# Mutating a minibinder against a DsrE family protein

How can a small helical protein grip a surface where acidic, basic and greasy side chains lie close together? That is the problem this site on a DsrE family protein poses for a 94-residue minibinder. All structures and binding effects here are model predictions, not experimental findings.

Target: MKRAFHTLIIFITLITFGSIDATAQVRLDTETVNDLKNTKQFAIGVSDERHFKGALNMYDFLVESGVEINDYEVVVKGKVVAELVKGSELETFFQKYKLKVRVSICSVAMEKLNVSADQLIDGLVPVPTWSVRILQLQAKRYNTLTY

Starting binder: SNLTPGEQEEARRAARRFYSEQLVEIAARVRRGEDVDASFEELERRLKQASDLDGDEKRAIGRPMLNSWDLHPFLDQEQQARAVEAAARKIRAL

Structure prediction before any mutation:
């Protein structure tokens, strides 16, 4: 399966709104794309599986819409941290993004969930806290969204 | 990881040249009507395995390279070649 075809299918499925017609696809108008091109670095804070997958699919959506991305980071806290371990379904999901998206993991959440750095999917990066990392990215002028 | 800052910078420059040059060649092959999927798969594998590049540099190269490949089913031959060339130029300018 070519990546672009797989990406398009996932994108359509994940961004359609809650009607029973899952084939509807959101399109960005030119003004929106041009506004997003004013920033080239993005940071997305998430705390659950749905938003983790959505943040990764949004990467594909932005690229397909013509937005240039120079850096893209997903900062993760919450119970989903226990699912970001070797052997998980999220490891398989993440493989497509391994060379595209930096994923940072809240160390406080890891401790509460008894997850060690060695257990994390390869390439995920522990950070001291979710909040401090988000503030740091904002200080670096990342266009930032949190869920 | 055990590289000095100077060695890390030289590794980054060497990688940028290598991947940019490979993408220029791939674009030429696209214009000749050749199937380039195997070439992108090898470049992706090589980049994932590079021990002299940190994760940030791998992603800085990987994003333009792999995005140009992901879009090719929706592009005609000339559009695909131009997308690959644009990725090469972006990597060179890093």
């Amino acid at each position: 399966m070519k990546r672009a075809f797989h990406t398009l299918i996932i994108f359509i499925t994940l961004i359609t709104f809650g009607s029973i017609d899952a084939t509807a696809q959101v399109r960005l108008d030119t003004e929106t794309v041009n506004d997003l091109k004013n920033t080239k670095q993005f940071a997305i804070g998430v705390s659950d599986e749905r938003h983790f997958k959505g943040a990764l699919n949004m990467y594909d959506f932005l690229v397909e819409s013509g937005v240039e991305i120079n850096d893209y980071e997903v900062v993760v806290k919450g119970k989903v941290v226990a699912e970001l371990v070797k052997g998980s379904e999220l490891e398989t999901f993440f493989q497509k993004y391994k060379l595209k998206v930096r994923v940072s993991i809240c160390s406080v959440a890891m401790e509460k969930l008894n997850v060690s750095a060695d257990q994390l999917i390869d390439g995920l990066v522990p950070v001291p806290t979710w909040s401090v990392r988000i503030l740091q990215l904002q200080a670096k002028r990342y266009n930032t969204l949190t869920y | 990881s055990n590289l000095t800052p100077g060695e890390q910078e030289e590794a980054r420059r060497a990688a940028r040249r290598f991947y940019s040059e490979q993408l220029v060649e791939i674009a030429a092959r696209v214009r000749r009507g050749e199937d380039v999927d195997a070439s992108f798969e090898e470049l992706e594998r090589r980049l994932k395995q590079a021990s002299d590049l940190d994760g940030d540099e791998k992603r800085a190269i990987g994003r333009p390279m792999l995005n140009s490949w992901d879009l090719h089913p929706f592009l005609d031959q000339e559009q695909q070649a131009r997308a690959v060339e644009a990725a090469a130029r972006k990597i060179r300018a890093l």

Each step makes one mutation in the parent sequence, the best binder so far. Only improvements are carried forward.

## Gly62 to Glu

Q: Is the Gly62 to Glu variant predicted to be the better binder?

A: No, it is predicted to be far worse. Gly62, in the binder's third helix, just grazes target Leu99. With Glu, no reliable bound arrangement emerges, perhaps because a side chain has no room here.

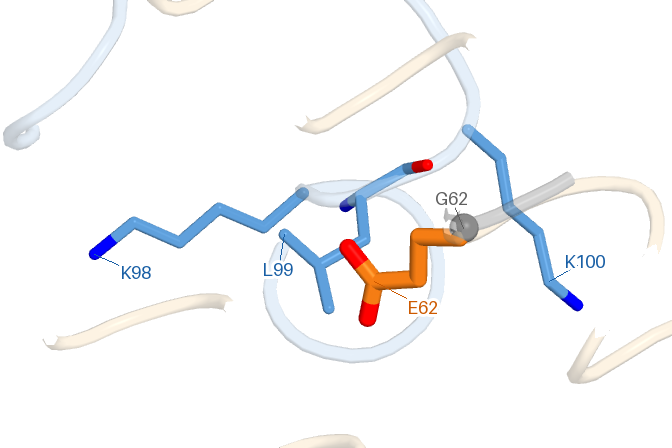
Gly62 to Glu overlaid on the parent's pose near target Lys98, Leu99 and Lys100, with the old residue gray, the new orange and the target blue. Throughout, dashed lines are the polar contacts of just the one model drawn; the text goes by what most predictions agree on, which may be fewer bonds.

## His72 to Leu

Q: Does His72 to Leu make the binder stick better in the prediction?

A: Yes, predicted binding improves, and Leu72 joins the parent sequence. Neither residue makes lasting contact with the target, so contacts do not explain the gain. Leucine may suit the third helix better.

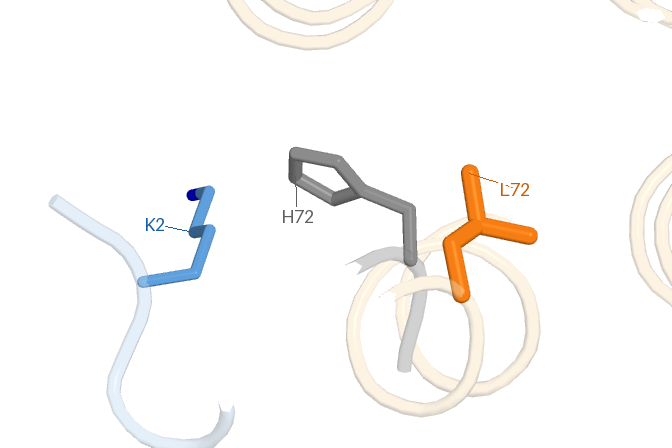
His72 to Leu, with target Lys2.

## Lys90 to Tyr

Q: Does the Lys90 to Tyr variant retain less predicted affinity than the parent sequence?

A: Yes, far less. From the fourth helix, Lys90 forms a salt bridge with target Glu68 and a hydrogen bond with target Asn70. Tyrosine lacks the positive charge, which may be why the variant finds no convincing pose.

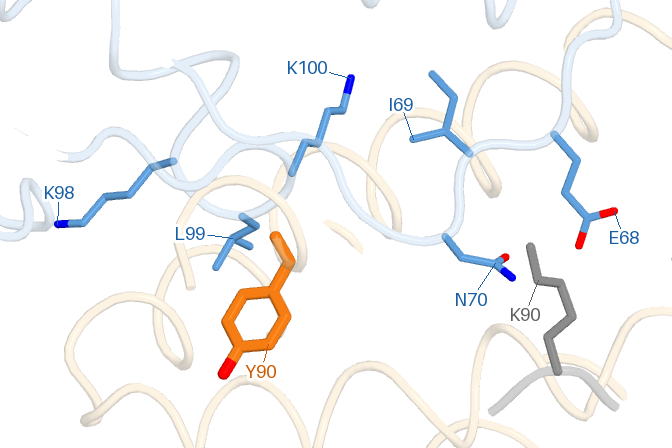
Lys90 to Tyr overlaid on the parent's pose near target Glu68 and Asn70.

## Asn67 to Glu

Q: Is the Asn67 to Glu variant predicted to bind better, worse or the same?

A: Much worse. Asn67, in the third helix, hydrogen-bonds to target Tyr59 and rests against both that ring and target Val63. Glu keeps the hydrogen bond and the valine contact but loses the ring packing. Binder Arg63 also loses its salt bridge to target Asp71 and its packing on target Asn70, suggesting that the longer side chain disturbs its neighbours.

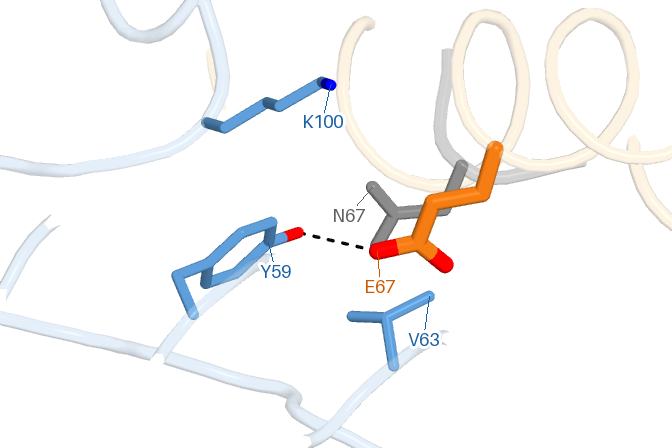
Asn67 to Glu, with target Tyr59, Val63 and Lys100.

## Arg63 to Asp

Q: Where does the Arg63 to Asp variant land relative to the parent sequence?

A: Far below it in predicted binding. From the third helix, Arg63 lies against target Tyr59, Asn70 and Lys100, hydrogen-bonds to the backbone of the last two, and pairs with target Asp71. The variant has no dependable pose. Aspartate is probably too short for this network, and it brings a negative charge toward another acid.

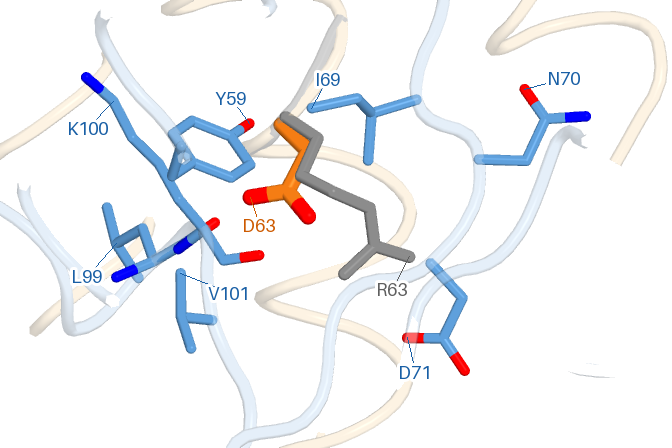
Arg63 to Asp overlaid on the parent's pose near target Tyr59, Asn70, Asp71 and Lys100.

## Arg59 to Tyr

Q: After Arg59 to Tyr, how well is the binder expected to bind?

A: Probably far less well. Arg59, also in the third helix, stretches along target Leu99, Lys100, Val101 and Arg102, despite sharing the last one's charge. With Tyr, the model cannot place the binder with confidence. A rigid ring may be unable to follow the surface as a flexible chain does.

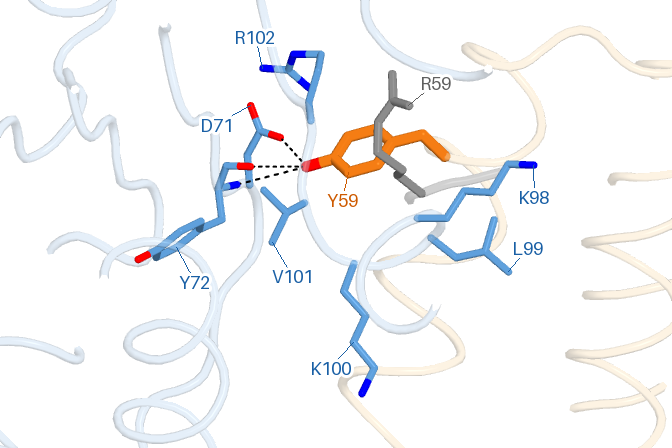
Arg59 to Tyr, with target Leu99 through Arg102.

## Pro73 to Ala

Q: Is the Pro73 to Ala variant predicted to be the better binder?

A: No, it is predicted to be comparable. Pro73 touches target Ala4, while alanine has no lasting partner. That contact appears dispensable.

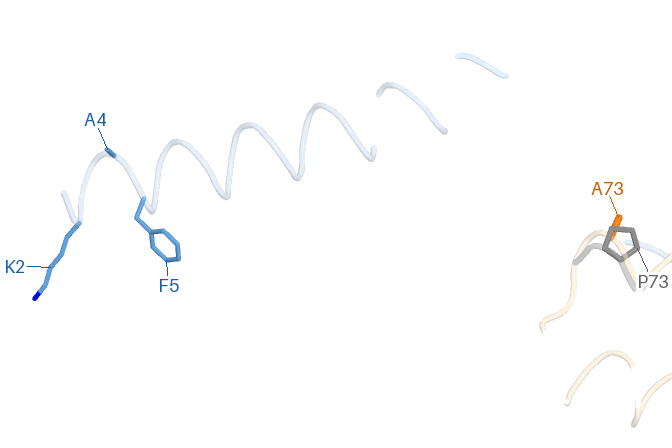
Pro73 to Ala, with target Lys2, Ala4 and Phe5.

## Phe74 to Lys

Q: Does Phe74 to Lys strengthen the modelled binding?

A: Yes, it improves, and Lys74 is kept. Phe74, in the third helix, has no stable target contact, whereas lysine forms a salt bridge with Glu64 on a target helix. The new charge pair is the likely source of the gain.

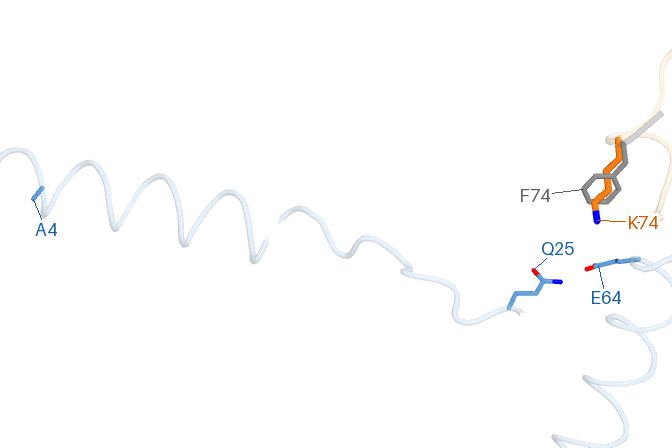
Phe74 to Lys, with target Ala4, Gln25 and Glu64.

## Ser1 to Met

Q: Does the Ser1 to Met variant retain less predicted affinity than the parent sequence?

A: No, about the same. Neither residue engages the target from the binder's amino terminus.

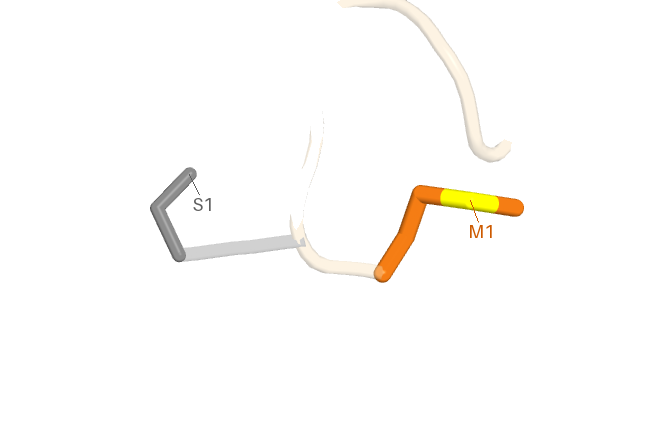
Ser1 to Met, with the parent overlaid on the new pose and no target residue near enough to draw.

## Lys48 to Asp

Q: Is the Lys48 to Asp variant predicted to bind better, worse or the same?

A: Better, so Asp48 enters the parent sequence. Lys48, in the second helix, leans on target Leu99. Aspartate keeps that contact and adds packing and a salt bridge with target Lys98. This attraction seems to outweigh a lost backbone hydrogen bond between binder Arg63 and target Leu99.

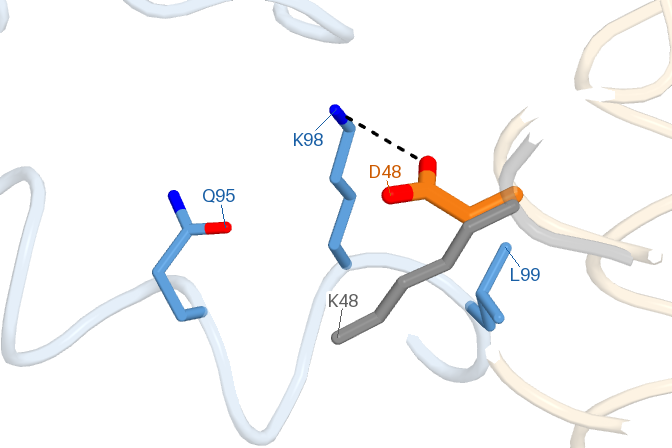
Lys48 to Asp, with target Gln95, Lys98 and Leu99.

## Asp70 to Ser

Q: Where does the Asp70 to Ser variant land relative to the parent sequence?

A: On par in predicted binding. Binder Asp70 pairs with target Lys100 but also sits near the negative target Asp60. Serine only brushes target Val63, while binder Arg63 regains packing on target Asn70. Losing an attraction and a repulsion together may roughly cancel.

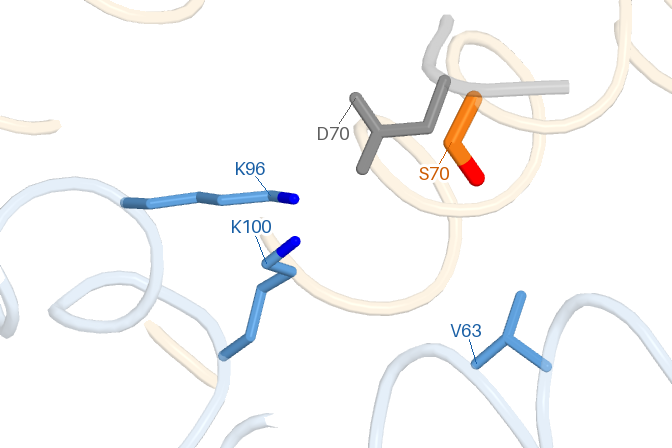
Asp70 to Ser, with target Val63, Lys96 and Lys100.

## Gly62 to Arg

Q: After Gly62 to Arg, how well is the binder expected to bind?

A: Probably much less well. Glycine's light touch on target Leu99 gives way to no credible pose. Since both charges fare badly here, crowding is a likelier cause than the sign of the charge.

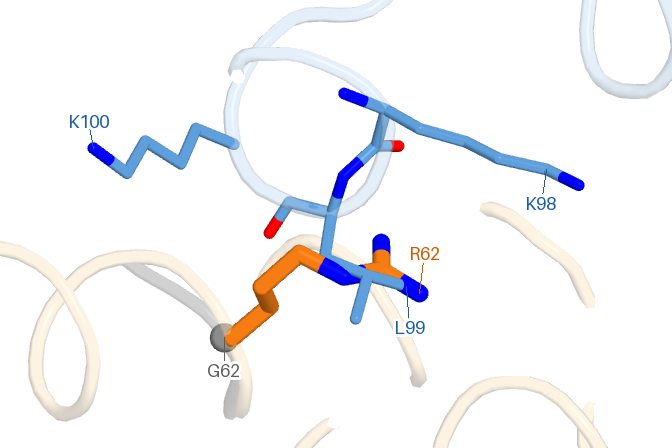
Gly62 to Arg overlaid on the parent's pose near target Lys98, Leu99 and Lys100.

## Asn67 to Asp

Q: Is the Asn67 to Asp variant predicted to be the better binder?

A: No, it is predicted to be comparable. Aspartate preserves asparagine's contacts with target Tyr59 and Val63 and adds a salt bridge to target Lys100, without a net gain. Because this acid is tolerated, glutamate's earlier penalty probably reflects length more than charge.

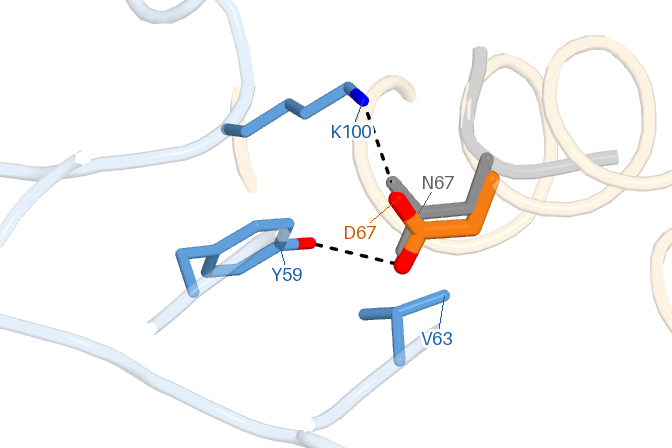
Asn67 to Asp, with target Tyr59, Val63 and Lys100.

## Leu71 to Ala

Q: Does Leu71 to Ala make the binder stick better in the prediction?

A: No, predicted binding stays roughly where it is. Leu71, in the third helix, rests on target Val63. Alanine gives up that contact, which apparently contributes little.

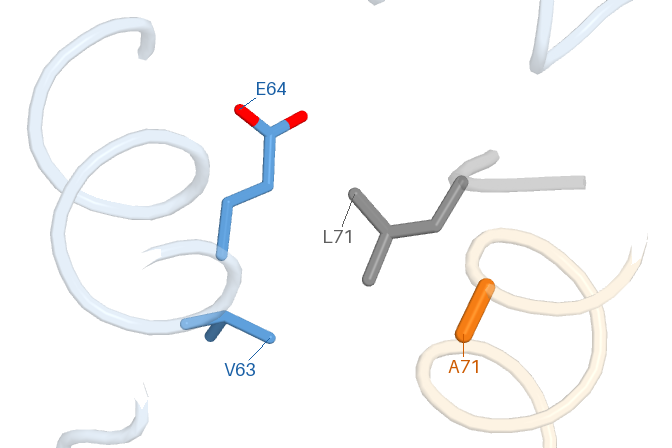
Leu71 to Ala, with target Val63 and Glu64.

## Leu66 to Tyr

Q: Does the Leu66 to Tyr variant retain less predicted affinity than the parent sequence?

A: Yes, much less. Both residues nestle against target Leu99 and Lys100 from the third helix. With tyrosine, however, binder Asp48 comes off target Leu99 and binder Leu71 comes off target Val63. The larger ring may wedge the surfaces apart.

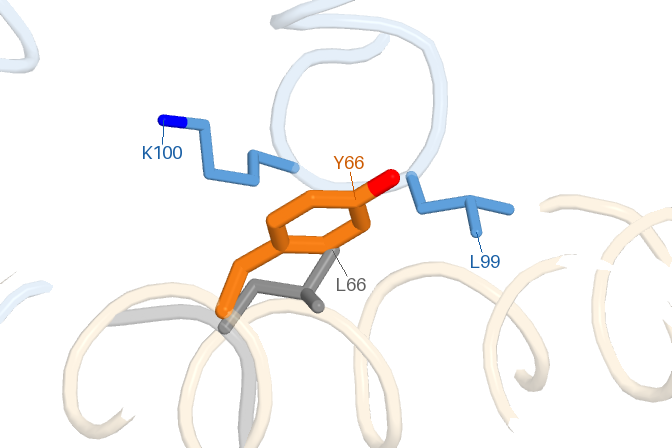
Leu66 to Tyr, with target Leu99 and Lys100.

## Leu71 to His

Q: Is the Leu71 to His variant predicted to bind better, worse or the same?

A: About the same. Leucine's packing on target Val63 becomes a glancing contact with target Val63 and Glu64, and binder Asn67 gains a hydrogen bond to target Lys100. Again, this position looks permissive.

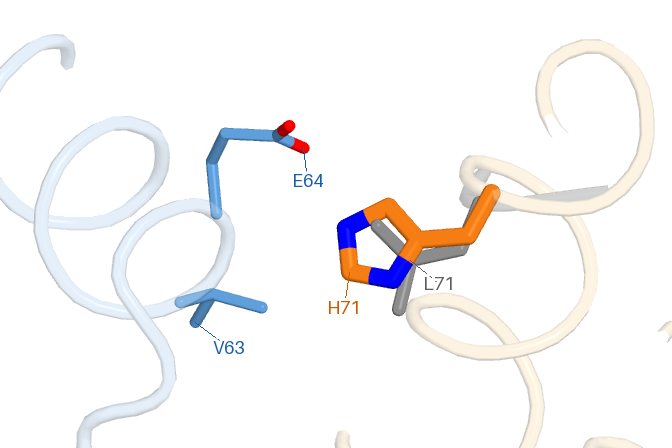
Leu71 to His, with target Val63 and Glu64.

## Arg59 to Tyr in the updated parent sequence

Q: With Lys74 and Asp48 present, where does the Arg59 to Tyr variant land relative to the parent sequence?

A: Far below it in predicted binding. Arginine still runs along target Leu99 through Arg102, and tyrosine again yields no reliable pose. The gains elsewhere do not appear to replace that fit.

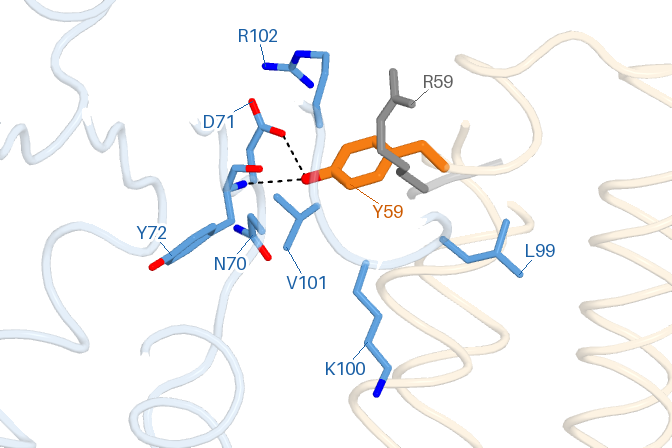
Arg59 to Tyr, with target Asn70 through Tyr72 and Leu99 through Arg102.

## What this target wants from a binder

The best design carries His72 to Leu, Phe74 to Lys and Lys48 to Asp. It is predicted to bind far better than the starting binder, with a confidently modelled interface.

Final binder: SNLTPGEQEEARRAARRFYSEQLVEIAARVRRGEDVDASFEELERRLDQASDLDGDEKRAIGRPMLNSWDLLPKLDQEQQARAVEAAARKIRAL

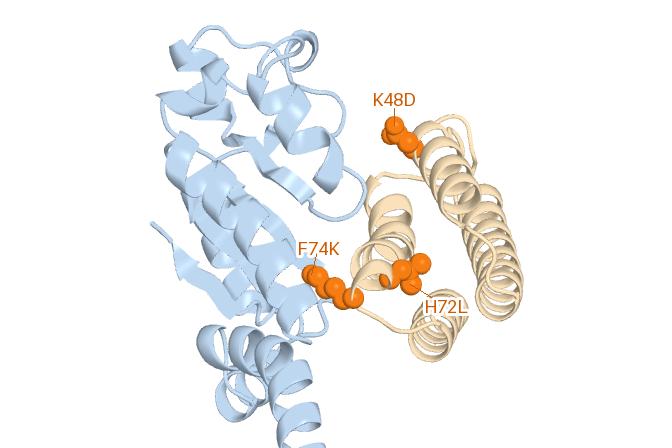
The final complex, with the target pale blue, the binder pale orange and the mutated side chains as orange spheres.

The predictions favor a close fit of the binder's third helix against the target loop from Leu99 to Val101. On the binder, that means long, flexible arginines at 59 and 63, a tiny glycine at 62, leucine rather than a bulky ring at 66, and a short Asn or Asp at 67 for target Tyr59.

Around this core, they favor complementary charges: binder Asp48 for target Lys98, binder Lys90 for target Glu68, and binder Lys74 for target Glu64, although the final model shows that last pair only as packing. Leucine is preferred to histidine at binder position 72, while positions 1, 70, 71 and 73 tolerate the changes tried.

They disfavor large side chains at binder position 62, tyrosine at 59, 66 or 90, aspartate at 63 and glutamate at 67.